# Substitutions in a minibinder against a stress-response A/B barrel protein

The target is a stress-response A/B barrel domain-containing protein from Chaetothyriales.

Target sequence: MAPKYIKRVTLFKIPNEEDIDAVLAQYDILRKTAQKDGASYIVANEARRIENAAEERSQGYTLISITTFNSKEDYNYYDKQCSAHAKLRDFAATRRTGVAVLQLESDLGVGP

Starting binder sequence: QDYENMSKEELLEYAYELLERLREALENGDDRLALAIHREYIYAYEALMIRKLDPEDQEELERRAEEVYDVYIDRFPG

Computed backbone of the complex, before any changes:
């Protein structure tokens, strides 16, 4: 069987431009500091401004994050235990006006 | 809180108290308070991990935290 990855797509509505940059900086910190059992466990994270945020069909979303894990166990750790992610979650919570979190299986591990 | 002056046992008890207060804030719908308590919990948790809890204490802390986090994550997805 081909290996399967778990991906998390997080979309934020962050209306303030400075806050978009601040949350993107938190993703830089997340990528450098997130650990499970003392080791890196996030396969990849890409966080970006949404280029078409001014269009109605983007529905007000201004930031996207795509995070790849080797397993559902690692996804659940990220979601419920990872202190690096908990800090980012809290930082974003006071700055965003909307959020969507999507989970999927993927056979594409490295990205974009 | 000044974690440097707390024993490991005192810090563990503090983390348990923070989890109870977090659950109460979430049940009351007090988002501002819930986020403030959770921030304090994150730092207490990190301080405990540096001191390296006995495995059974770490497992119990994580079990208690998971119960509260189910509610926390529903309130603050991200």

All structures and outcomes here are computed predictions, and none has been confirmed by experiment.

## Trial 1: R39M and Y45K

Predicted binding strength for the R39M, Y45K variant seems higher than for the starting baseline. On binder helix 2, Arg39 only grazes target Asp90, whereas Met39 lies against target Lys87 and Asp90. Binder Tyr45 has no lasting partner, while Lys45 hydrogen-bonds to the backbone of target Gln81. Either gain may outweigh the lost hydrogen bond between binder Glu46 and target Ser83. Both substitutions enter the baseline.

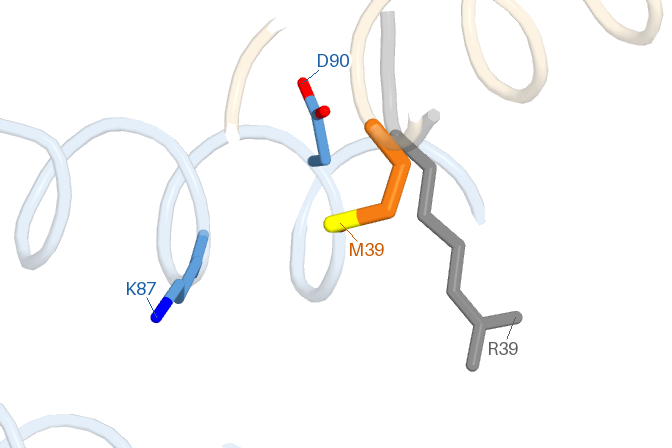
R39M beside target Lys87 and Asp90, with the old side chain gray, the new one orange and target residues blue. The close-ups each come from a single predicted structure, whose polar contacts are dashed; the description keeps to bonds found in a majority of the models.

## Trial 2: F76D and G78Y

In the model, F76D with G78Y likely disfavors complex formation, and strongly. In the binder's terminal loop, Phe76 rests on target Ala93, and the backbones of Phe76 and Gly78 hydrogen-bond to target Arg89 and His85, respectively. The variant cannot be placed reliably, so blaming the lost ring or the lost glycine flexibility is conjecture. The baseline stays.

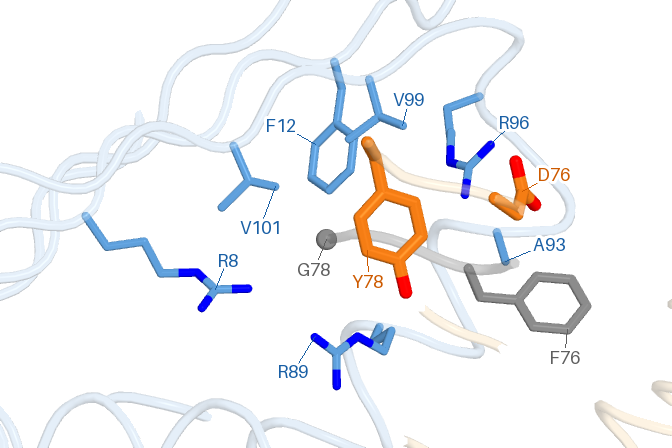
G78Y and F76D laid onto the earlier pose, near target Arg8, Phe12, Arg89 and Ala93.

## Trial 3: I42V and G78T

Computed for I42V with G78T: weaker binding to the target. On binder helix 2, Val42 keeps isoleucine's contacts with target Ser83, Ala86 and Lys87. Binder Thr78 meets target Phe12 and Arg89, and its backbone bonds to target Arg8 instead of His85. Binder Lys45 also loses its bond to target Gln81. These lost bonds may outweigh the new packing, and neither substitution is kept.

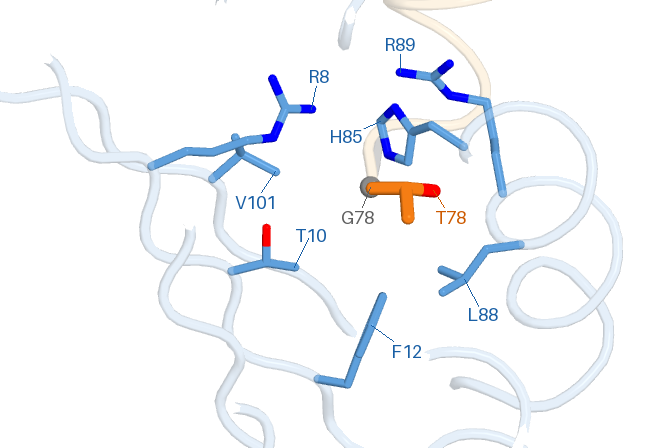
G78T among target Arg8, Phe12, His85 and Arg89.

## Trial 4: E46D and F76R

With E46D and F76R, the binder is predicted to hold the target far less firmly. Binder Asp46, on helix 2, retains the salt bridge to target Lys87, and binder Arg76 retains phenylalanine's contacts while also leaning on target Arg89. Pairing two positive side chains may be costly. Packing also disappears between binder Tyr72 and target Arg89, and between binder Leu35 and target Ala93. The baseline is unchanged.

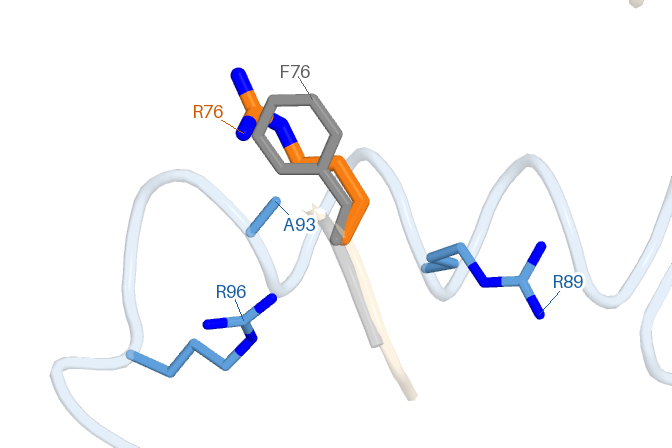
F76R beside target Arg89, Ala93 and Arg96.

## Trial 5: Y69F and F76W

Flagging Y69F with F76W: probably looser than the baseline, as modelled. On binder helix 3, Phe69 rests on target Lys80 just as tyrosine does. Binder Trp76, however, gives up the backbone bond to target Arg89 and the contact with Ala93, and binder Tyr72 releases target Arg89 and Asp90. The larger ring may fit poorly, although its effect is not isolated. Both are dropped.

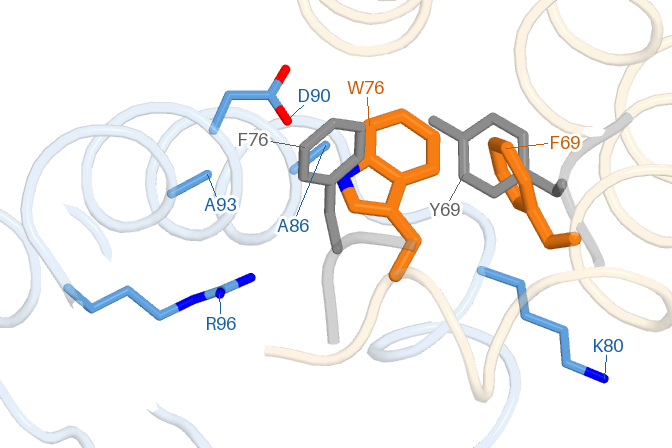
F76W and Y69F with target Lys80, Asp90 and Ala93.

## Trial 6: H38Y and E46M

The modelled interface after H38Y and E46M is plausibly much less stable. In the baseline, binder His38 on helix 2 hydrogen-bonds to target Asp90, and binder Glu46 pairs with target Lys87. No dependable arrangement emerges for the variant. Methionine cannot form the salt bridge, and tyrosine may be too long to reproduce the hydrogen bond. The baseline stays.

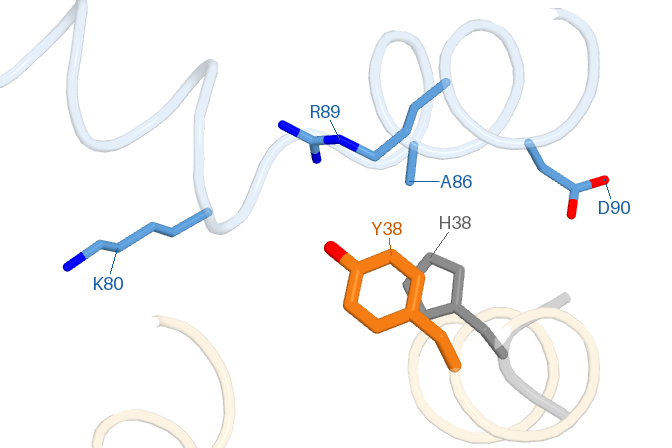
H38Y near target Ala86, Arg89 and Asp90.

## Trial 7: L33A and L35V

Predicted binding strength for the L33A, L35V variant seems higher than for the baseline. On binder helix 2, position 33 has no lasting target contact with either residue, and Val35 keeps target Asp90 but loses Ala93. Binder Met39 gains a backbone hydrogen bond with target Asp90, while binder Ile73 trades target Asp79 for Arg89. The helices may settle differently, but the contacts offer no clear cause. Both substitutions are carried forward.

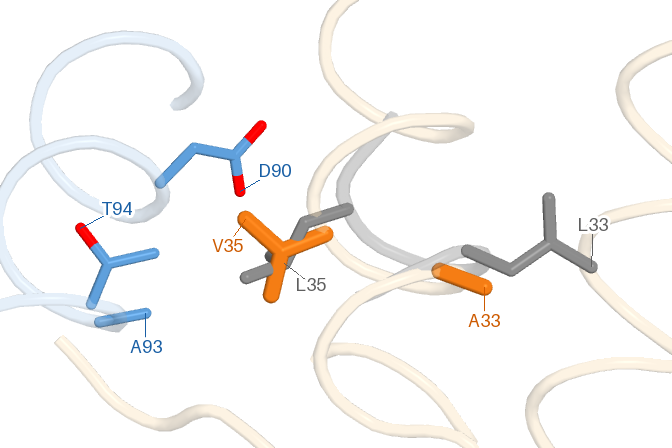
L35V and L33A with target Asp90, Ala93 and Thr94.

## Trial 8: V35Y, I73K and P77I

Together, V35Y, I73K and P77I are predicted to disfavor complex formation strongly. Binder Tyr35 adds contact with target Ala93, and Ile77 in the binder loop preserves proline's contacts with target Arg96 and Val99. On binder helix 3, Ile73 lies against target Lys80 and Arg89, but Lys73 holds neither. A positive charge plausibly suits those basic neighbors poorly. All three are dropped.

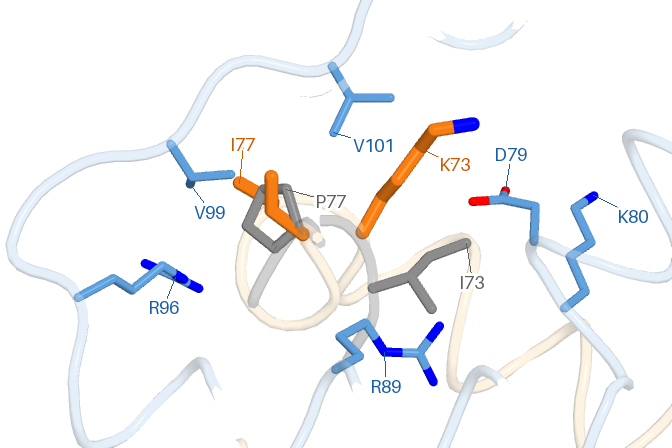
P77I and I73K with target Lys80, Arg89, Arg96 and Val99.

## Trial 9: H38N, M39K and I73Y

Computed for H38N, M39K and I73Y: much weaker binding. Binder Asn38 loses histidine's hydrogen bond to target Asp90, and binder Lys39 exchanges methionine's packing and backbone bond for a salt bridge to that aspartate. Binder Tyr73 still meets target Lys80 and Arg89, but binder Ile42 and Glu46 lose their packing with target Ser83. The new charge pair apparently cannot offset the other changes, and the baseline stays.

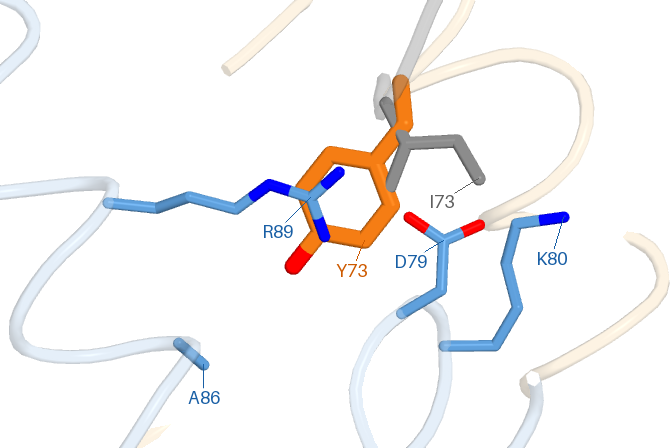
I73Y among target Asp79, Lys80, Ala86 and Arg89.

## Trial 10: Y16N and I73V

With Y16N and I73V, the binder is expected to hold the target less firmly. Binder Val73 keeps target Arg89 but loses Lys80, suggesting that isoleucine's extra carbon provides useful reach. Binder Met39 also loses its backbone bond with target Asp90. Position 16, on binder helix 1, has no lasting target contact either way, though it could affect the fold. Neither substitution is kept.

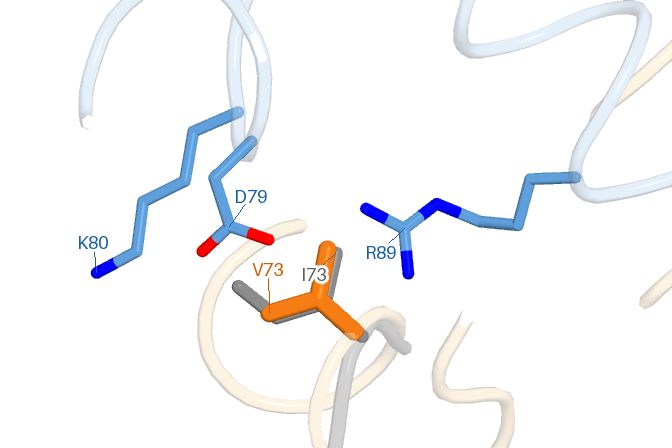
I73V beside target Asp79, Lys80 and Arg89.

## Trial 11: Y69E and P77T

Flagging Y69E with P77T: probably indistinguishable from the baseline in predicted binding. Despite its opposite charge, binder Glu69 only brushes target Lys80, which tyrosine lies against. Binder Thr77 keeps proline's contacts and adds target Val101. Elsewhere, the binder gains packing with target Asp90 and Thr94 and loses some contact with Arg89. Gains and losses may cancel, and the baseline is retained.

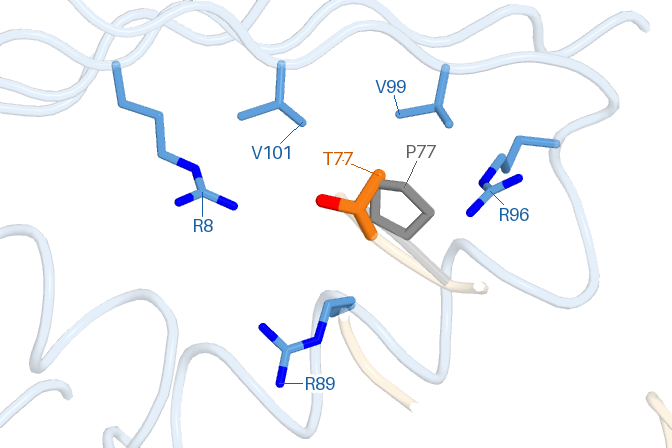
P77T near target Arg96, Val99 and Val101.

## Trial 12: V35L, M39R and K45Y

The modelled interface after V35L, M39R and K45Y is plausibly far less stable. All three restore starting residues. Binder position 35 still meets target Asp90, and position 45 only skims target Gln81 before and after. The clearest difference is binder Arg39, which forfeits methionine's hold on target Lys87 and Asp90. This suggests a preference for uncharged packing there, without isolating it. The baseline stays.

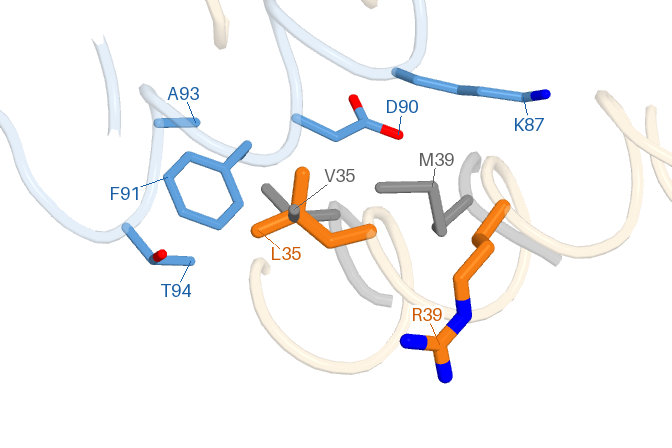
V35L and M39R with target Lys87, Asp90 and Ala93.

## Trial 13: H38Y, Y43W and F76Y

Predicted binding strength for the H38Y, Y43W, F76Y variant seems far lower than for the baseline. Binder His38, Tyr43 and Phe76 engage target Asp90, Lys87 and Arg89, respectively, and each substitution adds bulk. Crowding is possible, but the variant's placement is too uncertain to read contacts from. The same happens in trial 6, which shares H38Y. None is carried forward.

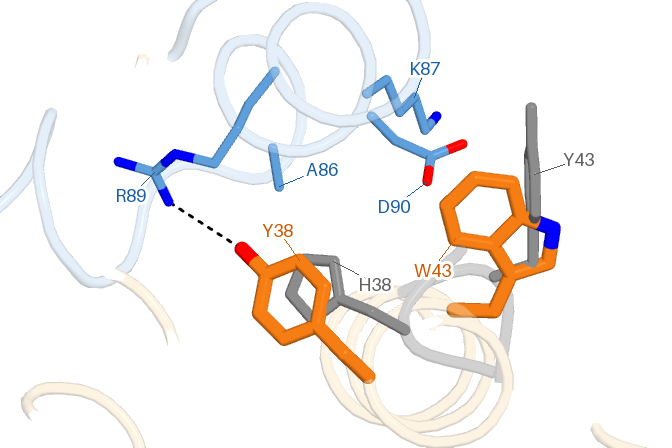
H38Y and Y43W beside target Ala86, Lys87, Arg89 and Asp90.

## Trial 14: E46M, Y72M and I73Y

In the model, combining E46M, Y72M and I73Y likely disfavors complex formation by a wide margin. No trustworthy binding geometry results. The methionines remove the charge that binder Glu46 offers target Lys87 and the hydroxyl that binder Tyr72, on helix 3, can offer target Asp90. Either loss could matter, as could the added bulk at binder position 73. The baseline is unchanged.

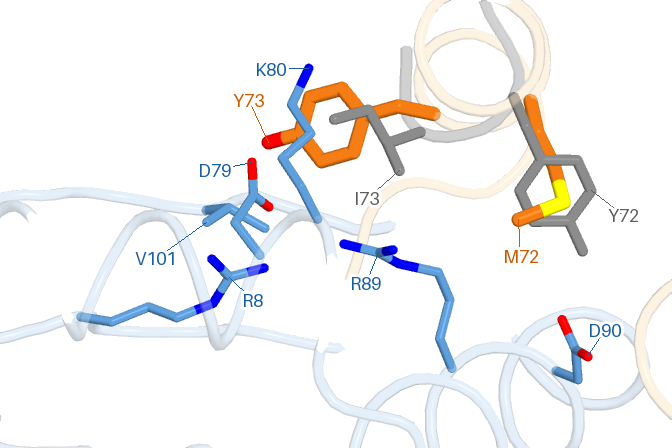
I73Y and Y72M with target Lys80, Arg89 and Asp90.

## Trial 15: I42D, I73Q and G78H

Computed for I42D, I73Q and G78H: much weaker binding. Two packing isoleucines of the binder become charged or polar, and binder Gly78, whose backbone bonds to target Arg8 and His85, acquires a side chain. Burying these groups may be costly, but the complex is too uncertain to assign a cause. All three are dropped.

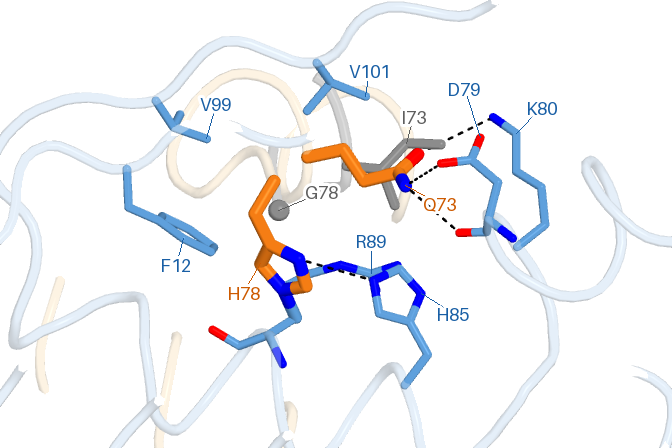
G78H and I73Q near target Phe12, Lys80, His85 and Arg89.

## Trial 16: V35L, H38S and I42T

With V35L, H38S and I42T, the binder is predicted to hold the target more firmly. Binder Leu35 still touches target Asp90, and binder Ser38 keeps the hydrogen bond to it with less bulk. Binder Thr42 preserves contact with target Ser83, Ala86 and Lys87.

On binder helix 3, Gln58 gains a hydrogen bond to target Asp37, and Glu62 engages target Gln81. Meanwhile, binder Met39 loses target Lys87, and binder Met39 and Phe76 lose their backbone bonds to the target. Smaller side chains at 38 and 42 may let the binder reseat, though no substitution earns the credit alone. All three are kept.

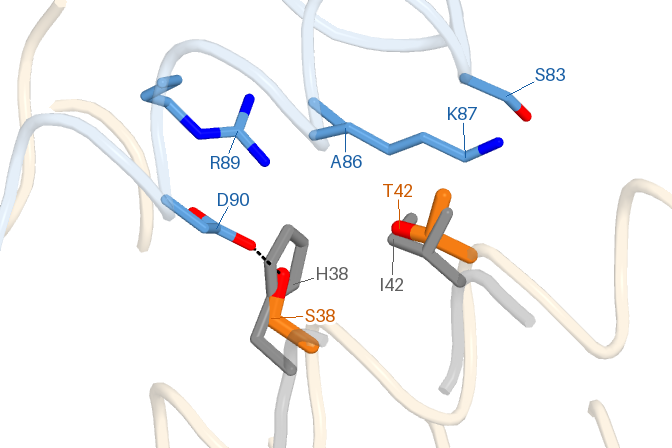
I42T and H38S beside target Ser83, Ala86, Lys87 and Asp90.

## The resulting design

The trial 16 design is the best overall. It differs from the start by L33A, H38S, R39M, I42T and Y45K, and is predicted to bind far better, with a confidently modelled interface.

Final binder sequence: QDYENMSKEELLEYAYELLERLREALENGDDRAALAISMEYTYAKEALMIRKLDPEDQEELERRAEEVYDVYIDRFPG

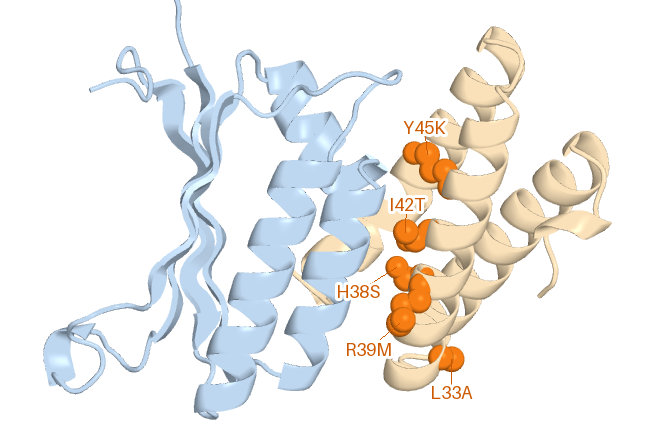
The whole final complex, with the target pale blue, the binder pale orange and side chains that differ from the start as orange spheres.

## What this target wants from a binder

The predictions favor two binder helices laid against the target's helical stretch from Lys80 to Asp90. On binder helix 2, they favor a compact hydrogen-bond donor at 38 and methionine at 39, both facing target Asp90. Threonine or isoleucine suits 42, lysine at 45 can reach target Gln81, and glutamate at 46 pairs with target Lys87.

On binder helix 3, they favor Tyr72 against target Arg89 and Asp90, and Ile73 against target Lys80 and Arg89. Binder Glu66 and Asp70 form salt bridges with target Lys80, though neither is varied. In the binder loop, the favored residues are Phe76, despite its lack of a steady final contact, proline or perhaps threonine at 77, and Gly78.

Because every trial combines substitutions, these preferences are inferences. The predictions argue against tyrosine or asparagine at binder position 38, positive charge at 39, aspartate at 42, and the tested replacements of Glu46, Ile73, Phe76 and Gly78.